Side-chain changes in a nanobody designed against a gamma-butyrobetaine hydroxylase-like domain

The nanobody covered a surface made mostly of β-strands, on which hydrophobic side chains lay among arginines, threonines and a glutamate. This surface belonged to the target, a gamma-butyrobetaine hydroxylase-like N-terminal domain-containing protein from a Planctomycetaceae bacterium. All structures and binding effects described here were predicted by computation, and none was measured in an experiment.

Target sequence: MPTVEPTQLTRLDDGALRIAWSNGEVRKYTVQELRSRCPCATCRQEAVASDAEMFPVLSVGGQEKLQIVRMTPMGNYAYAIEFSDGHNTGIYSLTLLVSLGEPDQ

Starting nanobody sequence: QVQLVESGGGSVQAGGSLRLSCAASGNTSSINEMGWFRQGPGKEREGVASIDLRRGTTYYTDSVKGRFTISQDNAKNTIYLQMNSLKPEDTAMYFCAGNEIILVGLPSANFFQYWGRGTQVTVSS

The predicted pose of the binder on its target:
């Protein structure tokens, strides 16, 4: 069972997700990092097969390109995250989320 | 950049009804969830109802289920709280709240980014 839980979830002006954690840690996550690190089987398989290089193709001219739209608690251990492109099959454990992103103070 | 303004509060006798409105203005396209919270004297702010503005899905705290209805106006940027069968326990300052990320299931107040100033609801016996 996780001993650390989110106490705030905020979308920043640049679209990044900011999570304040119960242990006092605050982390910032880019939408691109979260989308590219989606743990669902389809995303892992696509990353291996089609986009073997680490840099996905950039979209042209989108201003609000990819956004986090919805987060659904899965028990007390994960969130399912839905993105503005409709992708919603990734279940991000709290352990995974604590390991991603960068400290933000 | 986002402003939320509540209206419709007032005094009513137990068993009566009130309809609260919350109008959003400013950069409202970034708001995807809205909700109502309330705070009685000396109490913590508690969630009452929330609505996913993209799907229309609603959530309620148990004490108001069957009596309160949250809704949205398609013409836009406004949510309502229809409060029926009011009880003295419903007396509180009612706040409208908004969020850019939809957090499913009526999240606690500290997860909401935008807040109105509140409107008082008083239910007398």
């Amino acid at each position: 069972m996780p001993t650390v839980e989110p106490t705030q979830l905020t979308r920043l002006d640049d679209g990044a997700l900011r999570i304040a954690w119960s242990n006092g840690e605050v982390r910032k996550y880019t939408v691109q990092e979260l989308r590219s690190r989606c743990p669902c089987a389809t995303c892992r398989q696509e990353a291996v097969a089609s986009d073997a290089e680490m840099f996905p193709v950039l979209s042209v001219g989108g201003q609000e390109k990819l956004q986090i739209v919805r987060m659904t608690p899965m028990g007390n251990y994960a969130y399912a995250i839905e993105f503005s492109d409709g992708h919603n099959t990734g279940i991000y454990s709290l352990t995974l989320l604590v390991s991603l992103g960068e400290p933000d103070q | 950049q986002v402003q939320l303004v509540e209206s419709g509060g007032g005094s009513v006798q137990a068993g009566g009804s009130l309809r609260l409105s919350c109008a959003a203005s400013g950069n409202t396209s970034s708001i995807n969830e809205m909700g109502w919270f309330r705070q009685g004297p000396g109490k913590e702010r508690e969630g009452v109802a929330s609505i996913d503005l993209r799907r229309g899905t609603t959530y309620y705290t148990d004490s108001v289920k069957g009596r309160f209805t949250i809704s949205q106006d398609n013409a836009k940027n406004t949510i309502y709280l229809q409060m029926n069968s009011l009880k003295p326990e419903d007396t509180a300052m009612y706040f409208c709240a908004g969020n850019e990320i939809i957090l499913v299931g009526l999240p606690s107040a500290n997860f909401f980014q935008y807040w109105g100033r509140g409107t008082q609801v008083t239910v007398s016996s």

Residues are numbered sequentially along each chain, without an antibody numbering scheme. In the starting model, the binder's CDR3 loop ran along the target's Val69 to Thr72, pairing backbone to backbone, and also reached the target's Pro6 to Arg11. CDR2 lay against the target's Val69, Arg70 and Glu82. Every change was made in the binder, and each round was compared with the baseline, the best design up to that point.

Round 1. Leu103Ile, in CDR3, raised computed binding. Leucine had packed against the target's Leu9 and Met71, whereas isoleucine touched only Leu9 in this model, and the binder's Arg54 lost contact with the target's Val69. The contacts therefore did not explain the gain, although both side chains suited the hydrophobic surroundings. Ile103 was carried forward.

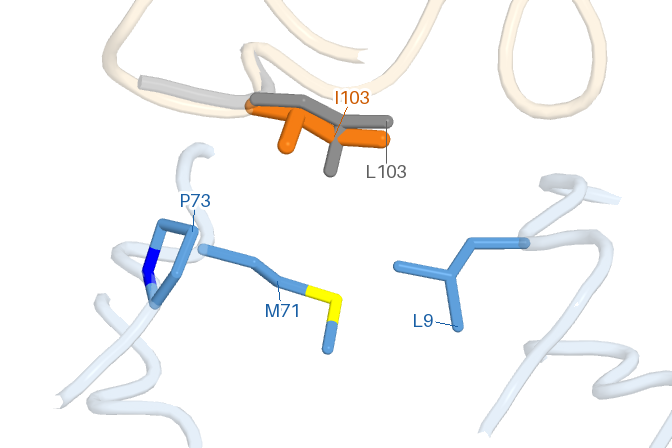
Leu103Ile, with the old side chain in gray, the new one in orange and the target's Leu9, Met71 and Pro73 in blue. The close-ups each come from a single predicted structure, whose polar contacts are dashed; the text counts only contacts that most of the models share.

Round 2. With Ser108Lys, also in CDR3, the design was expected to be a stronger binder. Neither serine nor lysine made a lasting contact with the target, so any benefit was presumably indirect, perhaps through the shape or charge of the loop. Lys108 joined Ile103 in the baseline.

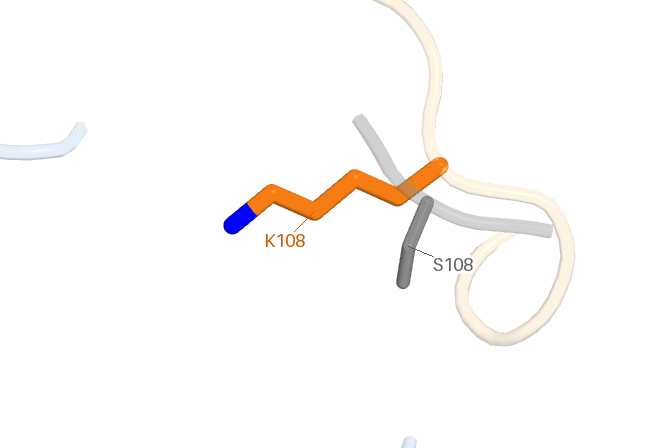
Ser108Lys, with no target residue near enough to be drawn.

Round 3. Gln113Trp, in CDR3, sent computed binding sharply down. In the baseline, glutamine only grazed the target's Thr10 and Arg11. Tryptophan packed against Thr10, but the backbone hydrogen bond from the binder's Glu100 to Arg11 disappeared. A bulky ring may have fitted poorly at this polar edge, and the change was dropped.

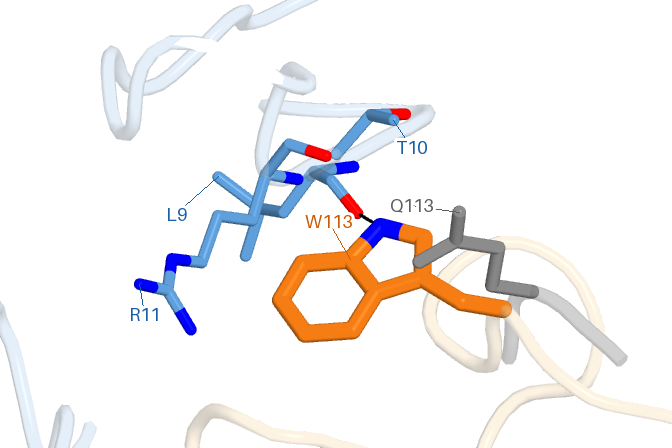
Gln113Trp beside the target's Leu9, Thr10 and Arg11.

Round 4. Asp52Arg in CDR2, together with Ile102Met, Ile103Met and Phe111Tyr in CDR3, gave a design expected to be a much weaker binder. It had no reliable bound position, so new contacts could not be read. Asp52 had formed a salt bridge with the target's Arg70, which an arginine would tend to repel. The other three residues had paired with or packed on the target's strands. No single change could be blamed, and none was kept.

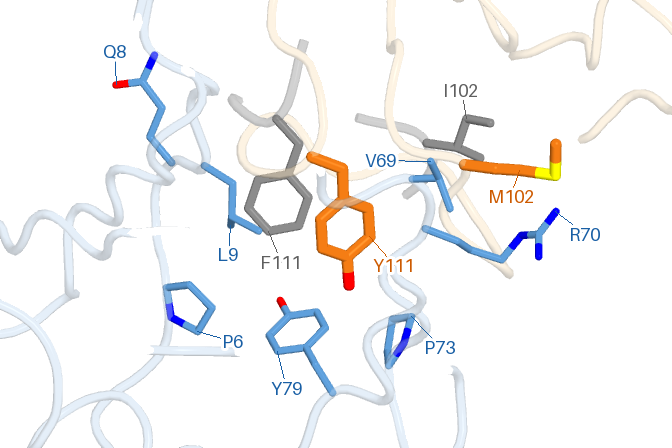
Phe111Tyr and Ile102Met with nearby target residues, including Pro6, Gln8, Leu9, Val69, Arg70 and Tyr79.

Round 5. Computed binding went down with Phe111Met. The phenylalanine in CDR3 had lain across the target's Pro6, Thr7, Gln8 and Leu9. Methionine kept the last three contacts but missed Pro6, and the binder's Glu100 lost its backbone hydrogen bond to the target's Arg11. A flexible chain probably covered this stretch less well than a flat ring. Phe111 stayed.

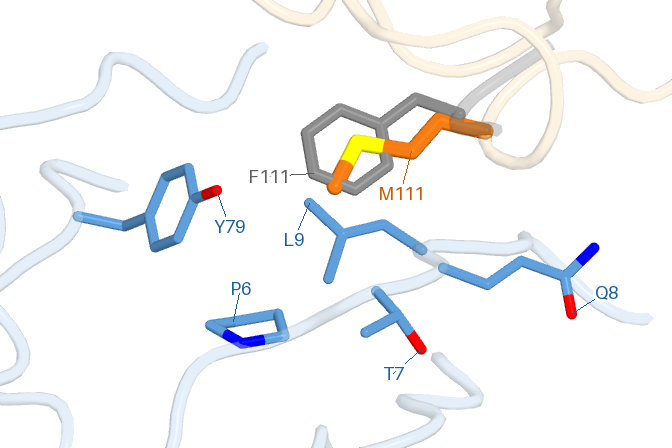
Phe111Met against the target's Pro6, Thr7, Gln8, Leu9 and Tyr79.

Round 6. The Ile102Tyr variant was expected to be a far weaker binder. Like isoleucine, tyrosine made backbone hydrogen bonds with the target's Val69 and Met71 and packed on Arg70. The binder's Ser30 even gained a backbone hydrogen bond to the target's Arg11. These contacts did not account for the loss, though a large ring may have been awkward within the paired strand. The change was discarded.

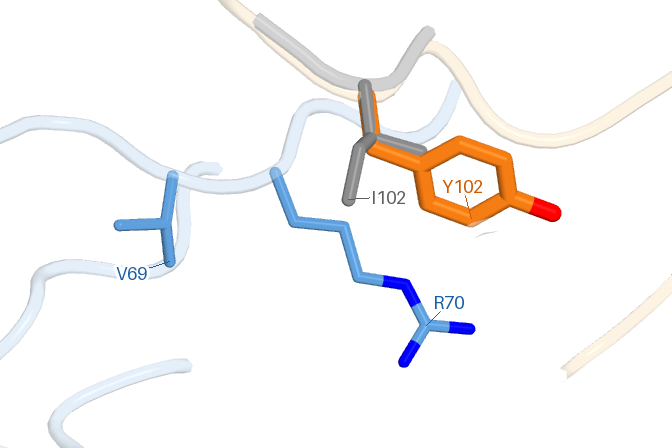
Ile102Tyr next to the target's Val69 and Arg70.

Round 7. Ile103Val lowered computed binding. In the baseline model, isoleucine reached both Leu9 and Met71 of the target, while valine, one carbon smaller, reached only Leu9. Valine may have filled this hydrophobic patch less completely, but the Met71 contact was an uncertain guide, having also been absent from the isoleucine model of round 1. Ile103 was retained.

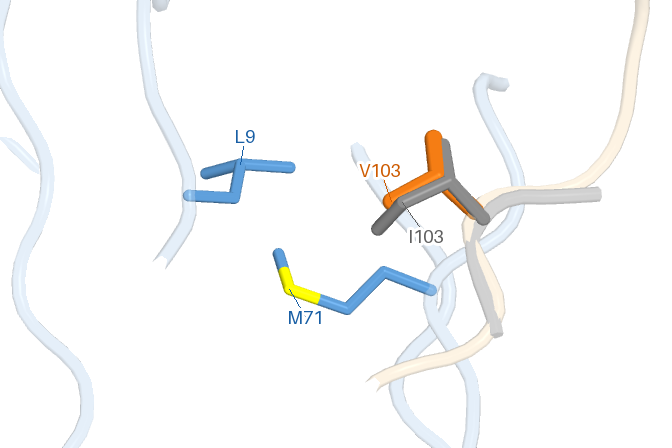
Ile103Val with the target's Leu9 and Met71.

Round 8. Arg55Lys, in CDR2, left computed binding about the same. Arginine had packed on the target's Arg70, despite their like charges, and formed a salt bridge with the target's Glu82. Lysine kept the packing and the positive charge but lost the bridge, suggesting that the bridge itself contributed little. The baseline kept Arg55.

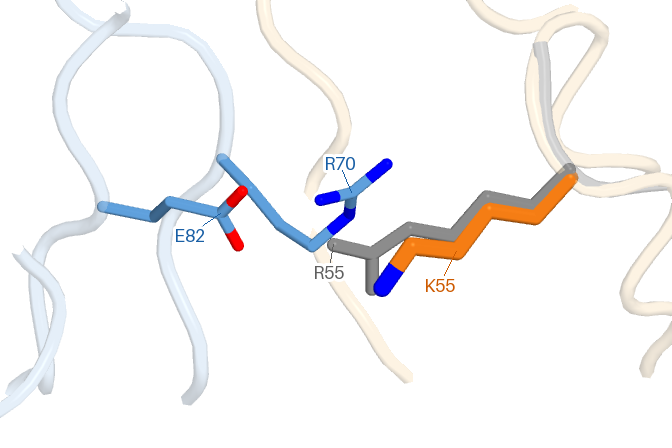
Arg55Lys near the target's Arg70 and Glu82.

Round 9. Phe111Leu brought a large fall in computed binding. Of the four target residues covered by phenylalanine, leucine touched only Gln8 and Leu9, and the binder's Glu100 again lost its backbone hydrogen bond to the target's Arg11. The order of phenylalanine, methionine and leucine followed how much of the Pro6 to Leu9 stretch each covered, which suggested that reach mattered as well as hydrophobicity. Leucine was not adopted.

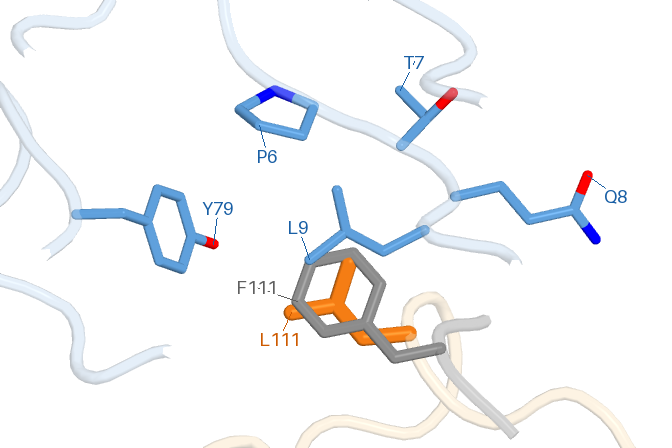
Phe111Leu against the target's Pro6, Thr7, Gln8, Leu9 and Tyr79.

Round 10. After Ile103Leu, which restored the starting residue, the design was expected to be a much weaker binder. Both side chains packed on the target's Leu9 and Met71, and only the backbone hydrogen bond from the binder's Glu100 to the target's Arg11 was lost. The direction agreed with round 1, but the contacts hardly explained the size. Isoleucine may have combined a strand-favoring branch near the backbone, which leucine lacks, with more bulk than valine. It remained in place.

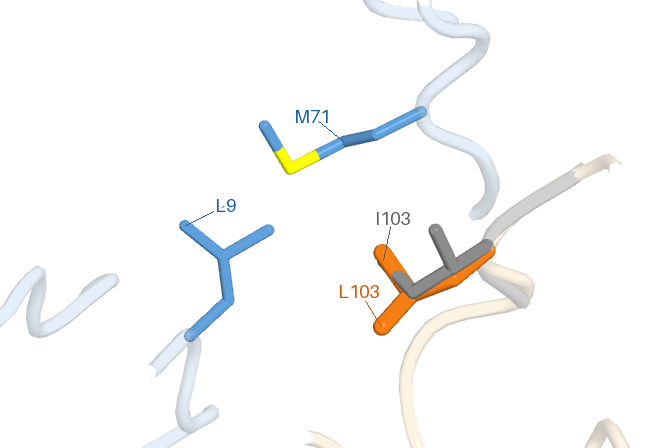
Ile103Leu with the target's Leu9 and Met71.

Round 11. Asn32Asp in CDR1, with Ile101Glu, Asn110Arg and Phe111Asp in CDR3, drove computed binding far down, and the complex could not be modelled with confidence. Ile101 had packed among the target's Arg11, Ile68, Arg70 and Met71, and Phe111 along Pro6 to Leu9. Asn110 had hydrogen-bonded to the backbone of the target's Thr7, while Asn32 had only brushed Arg11. Putting charges at two hydrophobic contacts was a plausible cause, although the changes were not separated. All four were dropped.

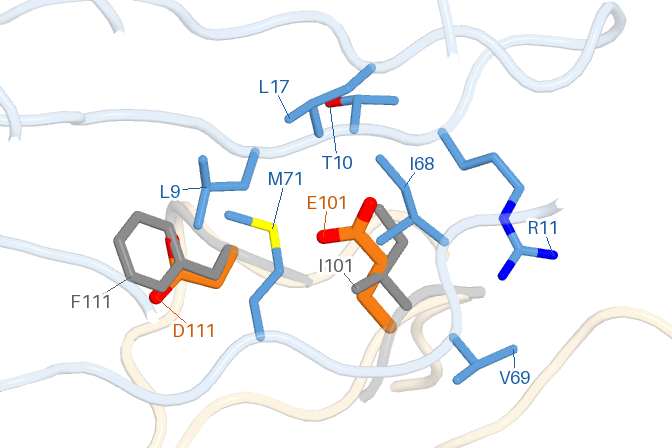
Ile101Glu and Phe111Asp, laid onto the earlier design's pose, with target residues including Leu9, Arg11, Leu17, Ile68 and Met71.

Round 12. A design carrying Arg55Glu, Ile101Phe, Ile102Trp and Val104Arg was expected to be a far weaker binder. No dependable pose emerged. Three of the changes enlarged side chains in the CDR3 segment lying along the target's Val69 to Thr72, and one of these added a positive charge near its Arg70. The fourth put a negative charge near the target's Glu82. Crowding or repulsion could have contributed, and the set was rejected.

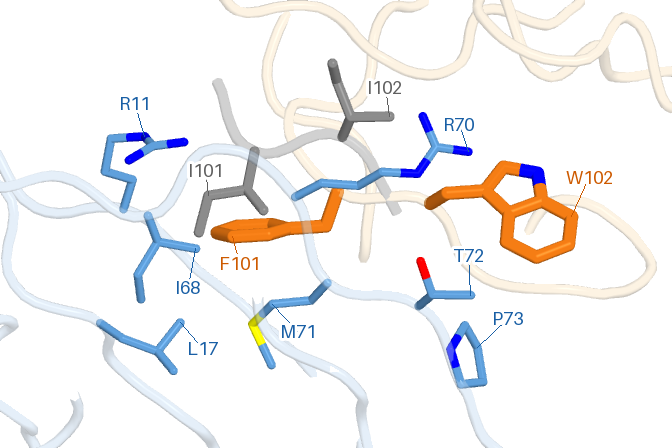
Ile101Phe and Ile102Trp with target residues including Arg11, Leu17, Ile68, Arg70, Met71 and Pro73.

Round 13. Computed binding dropped steeply with Asp52Ser alone. Aspartate had formed a salt bridge with the target's Arg70, and with a neutral serine in its place the binder had no trustworthy position on the target. This single change pointed to the charge pair as an anchor and was consistent with round 4. Asp52 was kept.

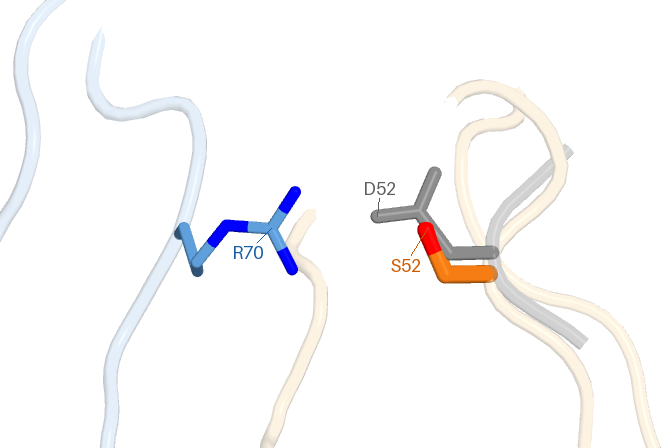
Asp52Ser facing the target's Arg70.

Round 14. Ile102Pro was expected to make a weaker binder. Proline has no amide hydrogen to donate, and it kept the backbone hydrogen bond with the target's Met71 while losing the one with Val69 and the packing on Arg70. The binder's Arg55 lost its salt bridge, and Glu100 its backbone hydrogen bond. New packing of the binder's Ile103 and Gln113 on the target's Pro73 and Thr10, respectively, apparently did not make up for the interrupted strand pairing. The baseline stood.

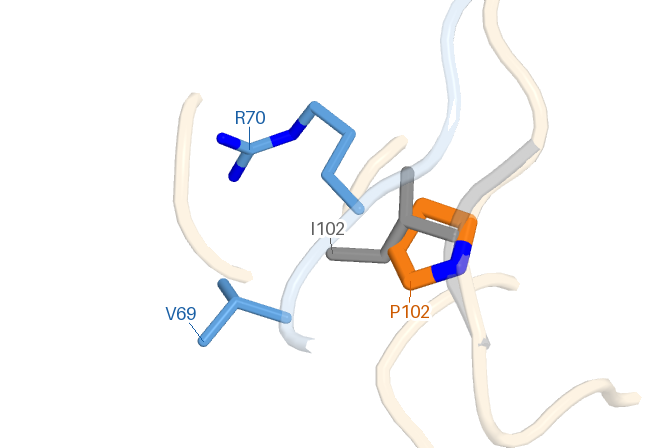
Ile102Pro next to the target's Val69 and Arg70.

Round 15. Combining Arg55Asp, Glu100Arg, Val104Gly and Gln113Asn reduced computed binding greatly. Asp55 and Arg100 formed salt bridges with the target's Arg70 and Asp13, respectively, and Asn113 hydrogen-bonded to its Thr10. Glycine, however, lost valine's packing on the target's Arg70 and Thr72 and its backbone pairing with Met71. The binder's Ile101 left the target's Ile68, and Ile103 traded Leu9 for Pro73. The new polar contacts seemed a poor exchange for a loosened CDR3, although no change was isolated. None was carried forward.

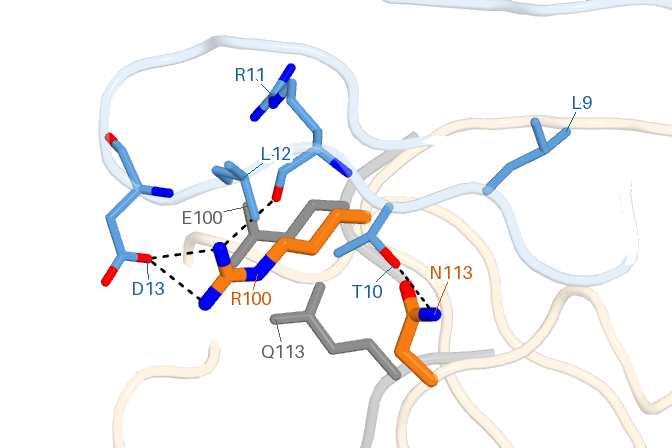
Glu100Arg and Gln113Asn along the target's Leu9 to Asp13.

Round 16. With Val104Tyr, the design was expected to be a much weaker binder. Valine had paired with the backbone of the target's Met71 and packed on Arg70 and Thr72, whereas the tyrosine variant could not be placed with confidence. Together with the glycine and arginine combinations, this suggested a site suited to a compact, branched side chain. Val104 stayed.

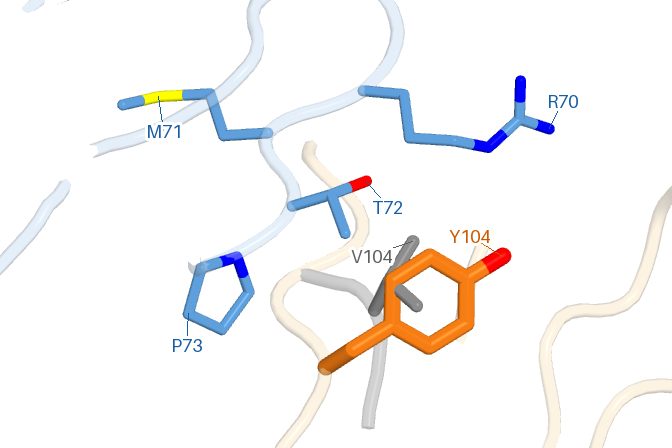
Val104Tyr beside the target's Arg70, Met71, Thr72 and Pro73.

Round 17. Arg55Tyr took computed binding down. Tyrosine still packed on the target's Arg70 and removed the like-charge pairing, but made no salt bridge with Glu82. The binder's Arg54 and Gln113 gained packing on the target's Val69 and Thr10, respectively, while Glu100 lost its backbone hydrogen bond. Since lysine had lost the same bridge without penalty, a long, positively charged side chain may have mattered more than the bridge. The change was not kept.

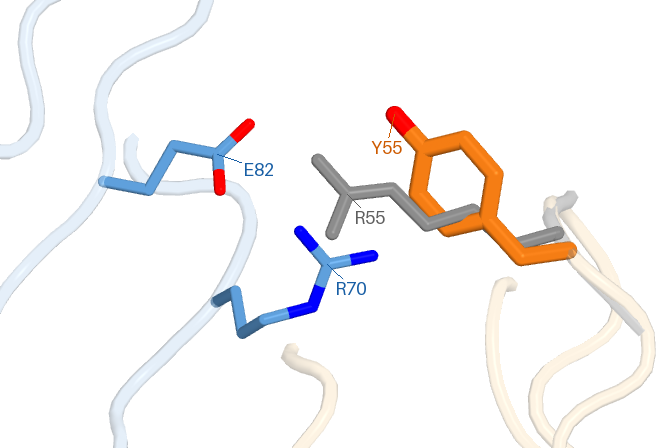
Arg55Tyr near the target's Arg70 and Glu82.

Round 18. Ser29Asp, Ser30Tyr and Asn32Leu in CDR1, with Ile102Val in CDR3, gave a design expected to be a stronger binder. Leu32 packed on the target's Val69, where asparagine had only skimmed Arg11. Tyr30 came into light contact with Arg11, and position 29 stayed clear of the target. Val102 preserved the backbone pairing and the packing on the target's Arg70. The new hydrophobic contact was a plausible contributor, but the credit could not be divided. Glu100 lost its backbone hydrogen bond here too, so that loss alone was a doubtful explanation for earlier declines. All four changes entered the baseline.

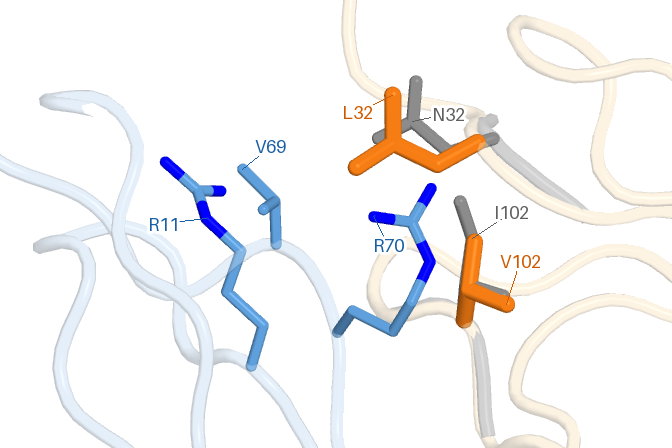
Ile102Val and Asn32Leu with the target's Arg11, Val69 and Arg70.

The round 18 design was the best overall, carrying Ser29Asp, Ser30Tyr, Asn32Leu, Ile102Val, Leu103Ile and Ser108Lys. Its interface was modelled with confidence, and it was expected to be a much stronger binder than the starting nanobody.

Final nanobody sequence: QVQLVESGGGSVQAGGSLRLSCAASGNTDYILEMGWFRQGPGKEREGVASIDLRRGTTYYTDSVKGRFTISQDNAKNTIYLQMNSLKPEDTAMYFCAGNEIVIVGLPKANFFQYWGRGTQVTVSS

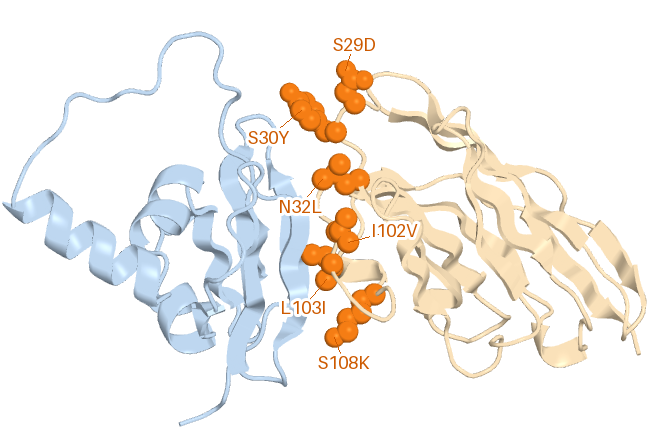
The whole final complex, with the target in pale blue, the binder in pale orange and the side chains that differ from the start as orange spheres.

Against this target, the predictions favored a CDR3 strand paired with the backbone of Val69 and Met71 and carrying compact, branched hydrophobic side chains. In the binder, that meant valine or isoleucine at 102, isoleucine at 103 and valine at 104, with Ile101 packed alongside. They also favored a negative charge at binder position 52 opposite the target's Arg70, arginine or lysine at 55, and phenylalanine at 111 over the target's Thr7 to Leu9. The best design also paired Glu100 with the target's Arg11 and set Leu32 on its Val69, though neither position was tested alone. Lys108 helped without a steady contact.

The predictions argued against tyrosine at binder positions 55, 102 and 104, tryptophan at 113, proline in the paired strand, smaller side chains at 111 and removal of the charge at 52. Designs that put charges at the hydrophobic contacts also fared poorly, as did one that gained salt bridges while losing strand packing, although both lessons came from combined changes.